# Shaping a minibinder for a DprA winged helix domain-containing protein

The target is a DprA winged helix domain-containing protein from Actinomycetes, and the sequence here may be just one domain of it. Its binding site is mostly helical, with leucine, valine and alanine surfaces bordered by charged side chains and loops.

Target sequence: MTTVFDSALAELNERHRDEVLAAFAALEHGREPVAEAQLLALRDATVRRDLQRLLYRLGRTLVRVGSTHWTSGFRDDVTEQLAAEGATAQSRTDRAVLVLVLVHSVAIPRSQGLVSGDSWTSAHPTSVDELTRYTQLPRGEIRPALQRLRAAGLVQIAPPRGRSAVVDGPAYLPGPALHRLTKAARERLEHELILAAAPDSPLAAAIRARRPPERPPERNGDT

The starting minibinder, 93 residues long: MRRRREREREIEEEAREYFKIFGVSEEDSEKALKALRKSEREEGEISPREVDPANLWRLYLLRVLQFSPFERFLAQISPSSGLEEALRKLLKR

This is the structural model for those sequences.
């Protein structure tokens, strides 16, 4: 039986096939977004369209990062199916730590107008000291959670910024795996984080004004 | 039914565990759960008057943690080595 990948590959323009496969490999295996200058299948709109067709047949899609970079991620409908199955590797502790990093490094700065566009690149690191203020978790549990999240690409260590950063110890930013969210998924998650982190902000008020009254979410166990 | 009540109990137990992680007292946790149940029944927002303002953001974080946008996000980047390995093998062909 021919696989979906083999079938999708056979449908490609033969002249573009090698370039599409090179970009597919770079996007699917890479930790970091790929600069479009590095690959023809990202630079050229016609070849990029063939790459997108291949990804789409596999339940994936291209995701633009900033103005010049790309990654891949699951289509939103596939993400819905994965969430309905309820499986995740992150423990309750890891999830709590991650959401606090996103609140401090993304949602709060966004609500204050300090984070640009639809990029989750942030200049607002979250320190271990900050995490200890919002949890009952000892440092001996927080640090391993951050290491597991870092290994998953969900957080990264912030670059040092002068002597103060060295003295204060490591701080964390959102990781490169977060770029694999589609624009729609990032926007929805960010809106929920802003409503949580800065409920009285003008941005939270604008979010509420544009959406229907909030409803209880579905649980994975119910699907 | 029994199944619905079991799921509601599981959701509330998960919420209490997150509140413990966030350092919310048992008393404040119960107030927050009451406010959350009311909000879900009436499809409205949680009033600041119904919870201590210092804990309101933690209650909204619980909504993020238990609601499908966050779970869909985590499922997307789950370290399911089986799925990633399958994709890696396809790319080598």

All structures and binding outcomes here are predictions, with no experimental measurements behind them. Each candidate is built from the working design, the best so far, and compared with it. Changes are always in the binder, and target residues are labeled as such.

## Helix 4 and the target's leucine patch

Phe73Leu with Gln76Ala is predicted to have essentially no effect on binding. In helix 4, the smaller Leu73 keeps target Leu181 and Leu189 but loses target Leu154 and Leu178, while Ala76 gives up hydrogen bonds to target Thr79 and the target Phe74 backbone. New packing elsewhere, including binder Ile77 against target Leu181, may compensate. The starting design remains the working design.

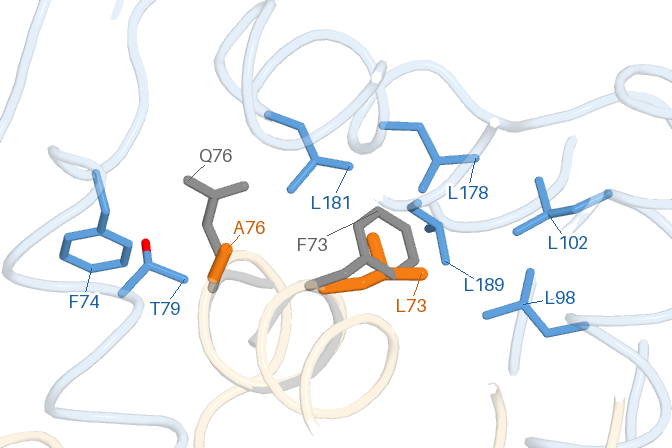
Phe73Leu and Gln76Ala near target Phe74, Thr79 and Leu181, with old side chains gray, new ones orange and target residues blue. Throughout, dashed lines are the polar contacts of just the one model drawn; only those that persist from model to model count as bonds in the text.

## Helix 3 and the binder's loops

Tyr60Phe with Leu61Phe gives a worse predicted binder. Both original helix 3 residues rest on target Ala196, and Leu61 also meets target Val99. A rigid ring may fit poorly there, but the candidate has no reliable placement to confirm this.

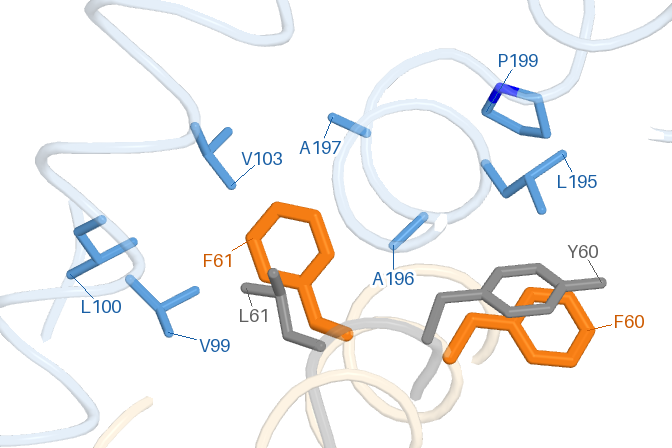
Tyr60Phe and Leu61Phe near target Val99, Leu100 and Ala196.

Glu43Tyr, Leu61Phe, Arg63Lys and Phe67Tyr together seem to diminish predicted affinity. Only Leu61 has steady target contacts beforehand, making its replacement the natural suspect, although the new arrangement is uncertain.

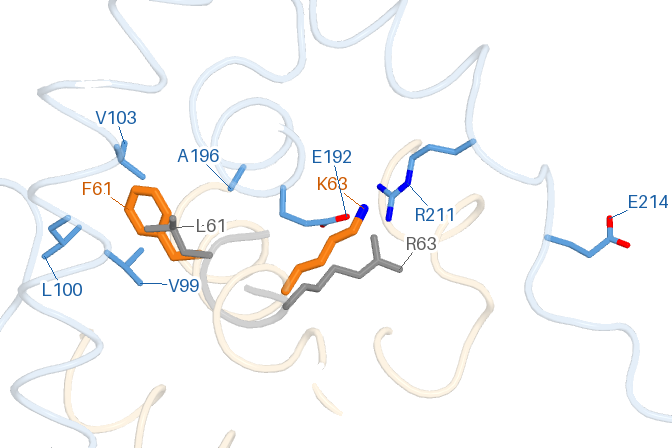
Leu61Phe and Arg63Lys with target Val99, Glu192 and Ala196.

My guess from the predictions is that combining Glu43Lys, Glu45Ala, Ile77Trp and Pro79Leu weakens binding. The original loop residues at most graze the target, whereas Ile77 in helix 4 lies against target Leu154. Tryptophan may be too bulky there, but no dependable complex emerges.

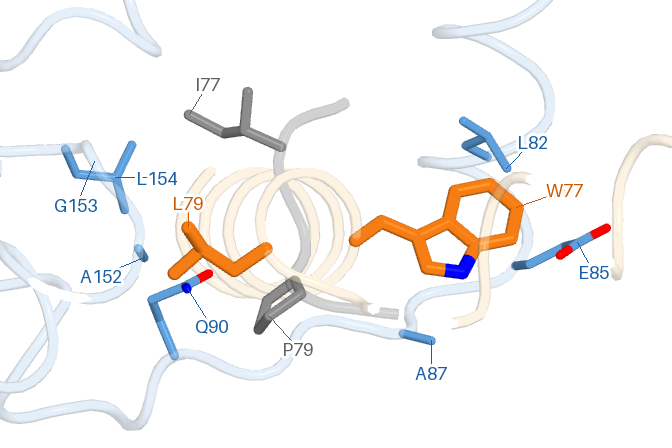
Ile77Trp and Pro79Leu, overlaid on the earlier pose, with target Gln90 and Leu154.

Modeling suggests that Lys20Glu, Leu61Asn, Pro69Gln and Pro79Leu greatly loosen binding relative to the working design. Leu61 normally covers target Val99 and Ala196, and loop residue Pro69 leans on target Arg188. The new contacts are unresolved, but polar asparagine would be a poor partner for a nonpolar surface, and losing prolines may make the loops floppier.

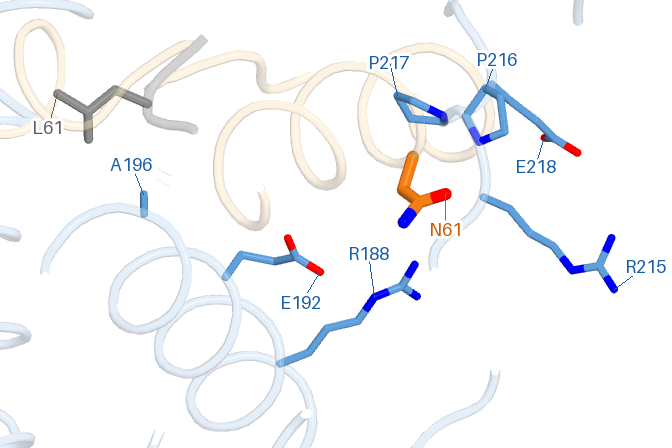
Leu61Asn, overlaid on the earlier pose, with target Glu192 and Ala196.

With Ile11Val, Arg58Leu, Leu61Ile and Arg72Phe, predicted binding is likely on par with the working design. Ile61 preserves the packing against target Val99 and Ala196, consistent with a preference for aliphatic side chains. In helix 4, Phe72 loses the salt bridge to target Glu80 but meets target Ala185 and removes a positive charge near target Arg188. These effects may cancel, and none of the changes so far is kept.

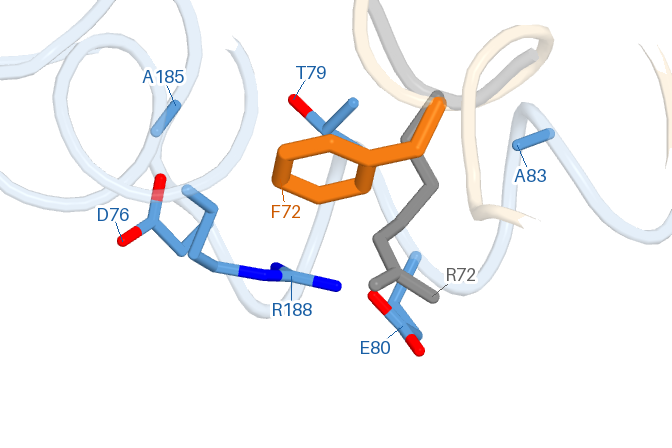
Arg72Phe near target Thr79, Glu80, Ala185 and Arg188.

## Helices 1 and 4 around target Arg92 and Arg95

Tyr18Ile with Phe70Tyr is predicted to be strongly unfavorable. Tyr18 in helix 1 lies over target Arg92 and Ala96, and Phe70 in helix 4 nestles among target Arg95, Leu98 and Leu189. Removing one ring or burying a hydroxyl on the other could be costly, but the candidate cannot be placed reliably, and neither change is tested alone.

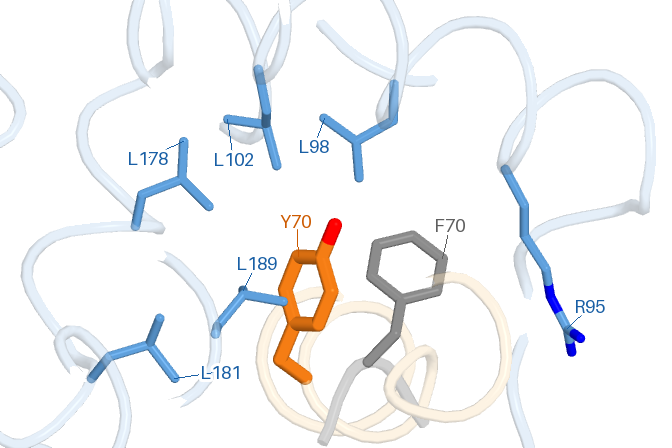
Phe70Tyr, overlaid on the earlier pose, with target Arg95, Leu98 and Leu189.

Glu14Ile, Phe22Leu, Ser68Asn and Arg72Phe yield a worse computed binder. Its position is unclear, but isoleucine cannot reproduce the salt bridge from Glu14 to target Arg92, and leucine offers less surface than Phe22 to target Ala96 and Leu100. Arg72Phe has already appeared in a neutral candidate, which tentatively points to the other changes.

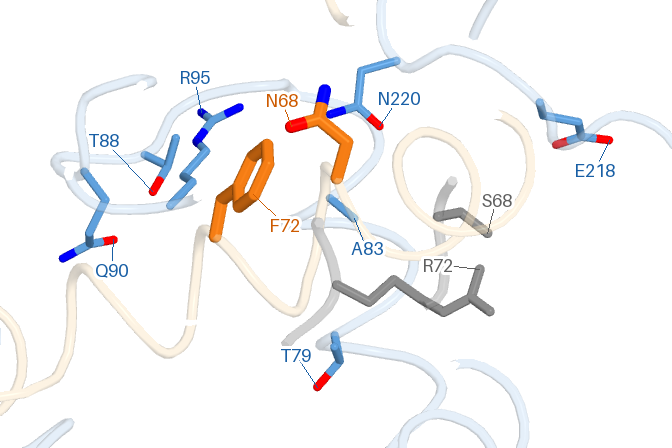
Arg72Phe and Ser68Asn, overlaid on the earlier pose, with target Thr79, Ala83 and Arg95.

Ile11Val, Phe67Val, Leu74Lys and Gln76Ser appear to reduce modeled affinity. Leu74 originally touches target Arg95, so lysine could bring like charges together. Serine may also be too short for the hydrogen bonds of Gln76. No trustworthy pose checks either idea.

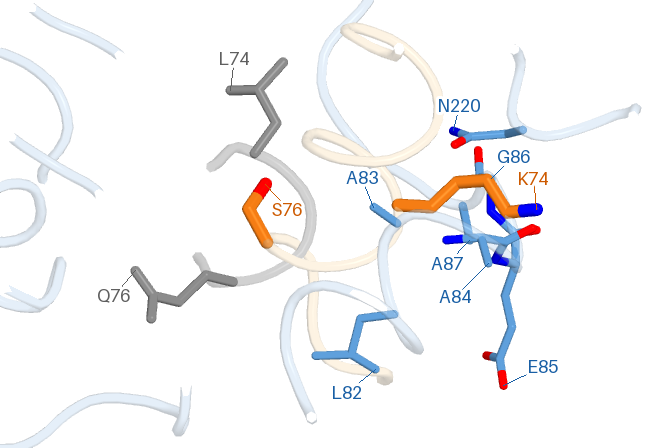
Gln76Ser and Leu74Lys, overlaid on the earlier pose, with target Leu82, Ala83 and Glu85.

I expect Phe22Tyr, Glu43Gln, Val64Thr and Pro69Lys to weaken binding sharply. Hydroxyls arrive where Phe22 meets target Ala96 and Leu100 and where Val64 meets target Glu192, while lysine replaces the proline beside target Arg188. Buried polarity and repulsion are plausible costs, though the geometry is unsettled. The working design is still the start.

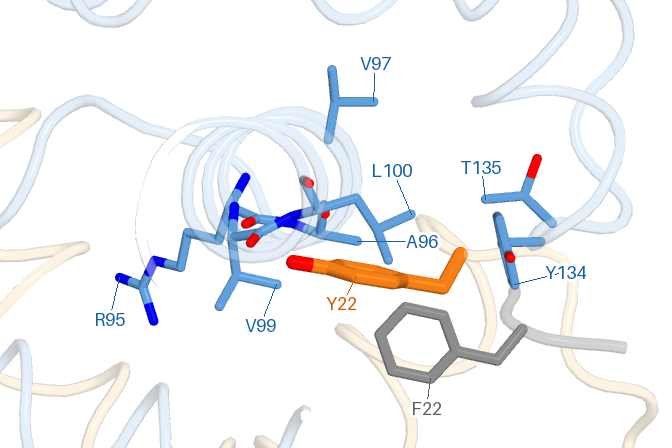
Phe22Tyr, overlaid on the earlier pose, with target Ala96 and Leu100.

## Along helix 4

The modeled complex suggests that Phe73Tyr with Ala75Val tightens binding greatly. Tyr73 keeps target Leu181 and Leu189, trades target Leu154 and Leu178 for Ala185 and Arg188, and hydrogen-bonds to target Glu192. Tyrosine seems suited to this border between nonpolar and charged surface.

Val75 reaches beyond alanine's contact with target Leu82 to target Thr79, Ala83 and Thr88. Either change could drive the gain, and both enter the working design.

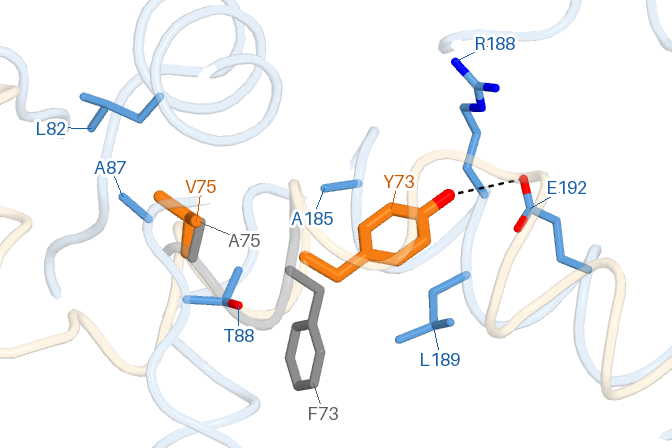
Phe73Tyr and Ala75Val near target Leu82, Thr88, Leu189 and Glu192.

With Glu14Gln, Arg72Tyr, Ile77Trp and Leu87Ile, the binder is predicted to be much looser than the working design. Glu14 and Arg72 lose the charges that pair with target Arg92 and Glu80, and Leu87 in helix 5 changes shape beside target Phe74. Tryptophan may again crowd the space Ile77 fills among target Leu154, Leu178 and Leu181. The new interface cannot be modeled with confidence.

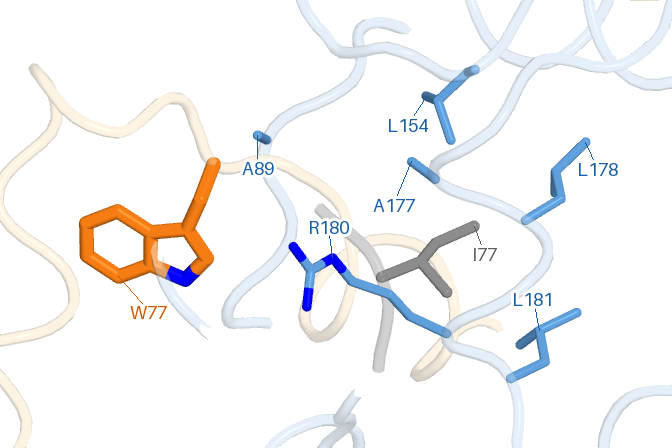
Ile77Trp, overlaid on the earlier pose, with target Leu154, Leu178 and Leu181.

Gln76Arg with Ile77Leu is computed to be highly unfavorable. Gln76 hydrogen-bonds to target Asp76 and the backbones of target Phe74 and Thr182, whereas arginine only brushes target Phe74 and Ala87. Leu77 retains just target Leu181, and binder Tyr73 loses its hydrogen bond. The long, charged arginine may unseat the helix, and the pair is not kept.

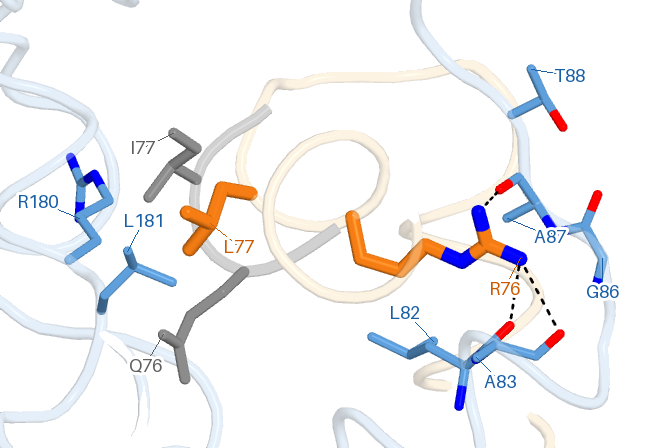
Gln76Arg and Ile77Leu, with the old binder overlaid on the new pose, near target Ala87 and Leu181.

## The packing faces of helices 3, 4 and 5

Trp57Phe, Val75Ala, Ile77Leu and Ala86Lys make a better predicted binder. Phe57 keeps tryptophan's contacts with target Leu100 and Tyr134 and adds target Val103, Ala196 and Ala197, suggesting that the smaller ring seats more deeply. The restored Ala75 touches target Ala87 and Thr88, while Lys86 only skims target Glu85.

Leu77 now fits among target Leu154, Leu178, Arg180 and Leu181, so leucine alone is unlikely to explain the previous loss. Binder Glu14 gains a salt bridge and Tyr18 a hydrogen bond, both to target Arg95, although Tyr73 loses its bond to target Glu192. No change is isolated, and all four are carried forward.

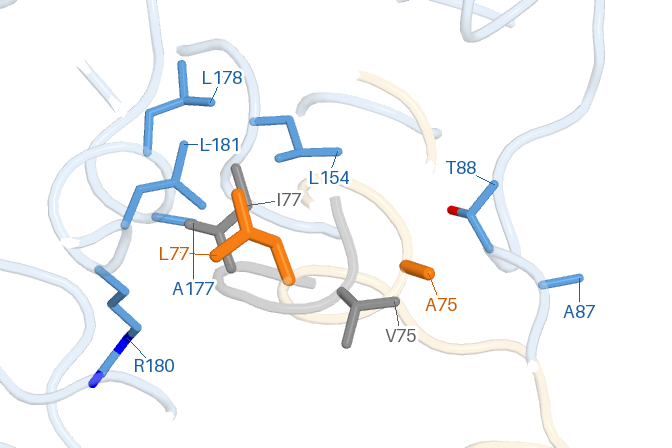
Ile77Leu and Val75Ala near target Ala87, Thr88, Leu154 and Leu181.

Phe57Thr with Phe70Lys seems to diminish predicted affinity severely. Threonine is probably too small to span target Leu100, Val103 and Tyr134 as the ring does. Lysine puts a charge where Phe70 meets target Leu98, Val99, Leu189 and the positive Arg95. With no convincing bound structure, both explanations remain inferences.

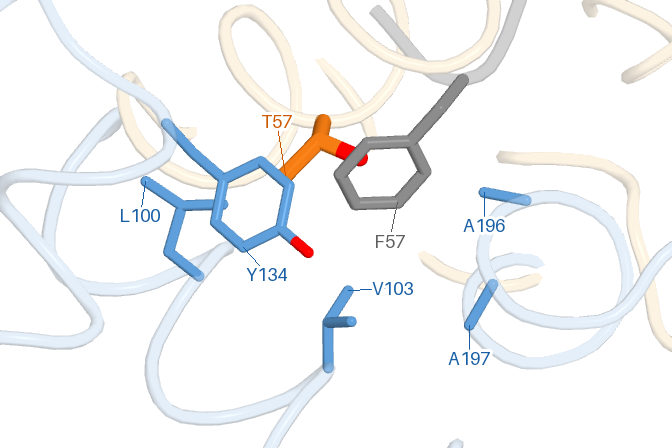
Phe57Thr, overlaid on the earlier pose, with target Leu100, Val103 and Tyr134.

My reading of the model is that Glu14Asp, Arg72His, Gln76Trp and Leu91Glu weaken binding substantially. The shorter Asp14 keeps the salt bridge to target Arg92 but loses target Arg95. His72 loses the bridge to target Glu80, and Trp76 the hydrogen bond to target Thr79. In helix 5, Glu91 touches target Val4 instead of Leu58. The lost polar pairings may add up, and the working design stands.

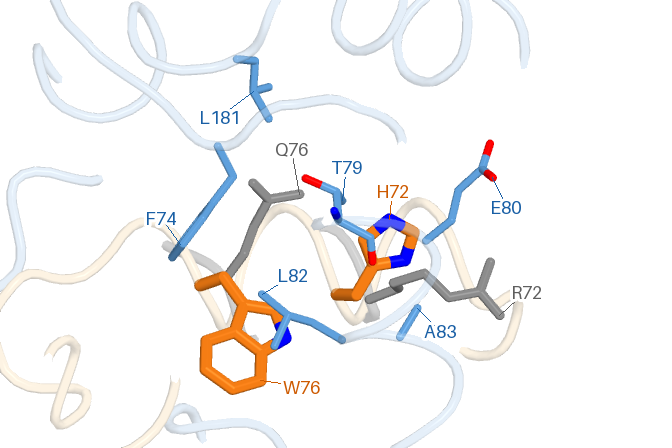
Gln76Trp and Arg72His near target Phe74, Thr79 and Glu80.

## The whole interface

The best design carries Trp57Phe, Phe73Tyr, Ile77Leu and Ala86Lys, with position 75 back at alanine. It is predicted to bind far better than the start, and its interface is modeled confidently.

Final sequence: MRRRREREREIEEEAREYFKIFGVSEEDSEKALKALRKSEREEGEISPREVDPANLFRLYLLRVLQFSPFERYLAQLSPSSGLEEKLRKLLKR

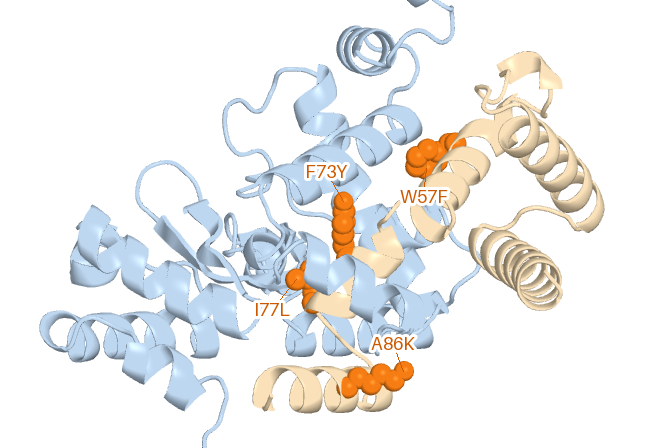
The final complex, with the target pale blue, the binder pale orange and side chains that differ from the start as orange spheres.

The predictions favor a closely fitted hydrophobic center. On binder helix 3, that means Phe57 near target Leu100 and Val103, and leucine or isoleucine at 61 against target Val99. On helix 4, it means Phe70, Tyr73, Leu74 and Leu77 against the target's leucines, with a small residue at 75.

Around that center, they favor binder Glu14 and Tyr18 facing target Arg92 and Arg95, Phe22 on target Ala96 and Leu100, Gln76 bonding to target Thr79, and Arg72 pairing with target Glu80. The last two are replaceable in some combinations.

Because every candidate combines changes, the cautions are inferences. The predictions argue against charged or small polar residues in the center, extra hydroxyls at binder positions 22 and 70, a ring at 61, bulky replacements at 76 and 77, and shortening or neutralizing Glu14.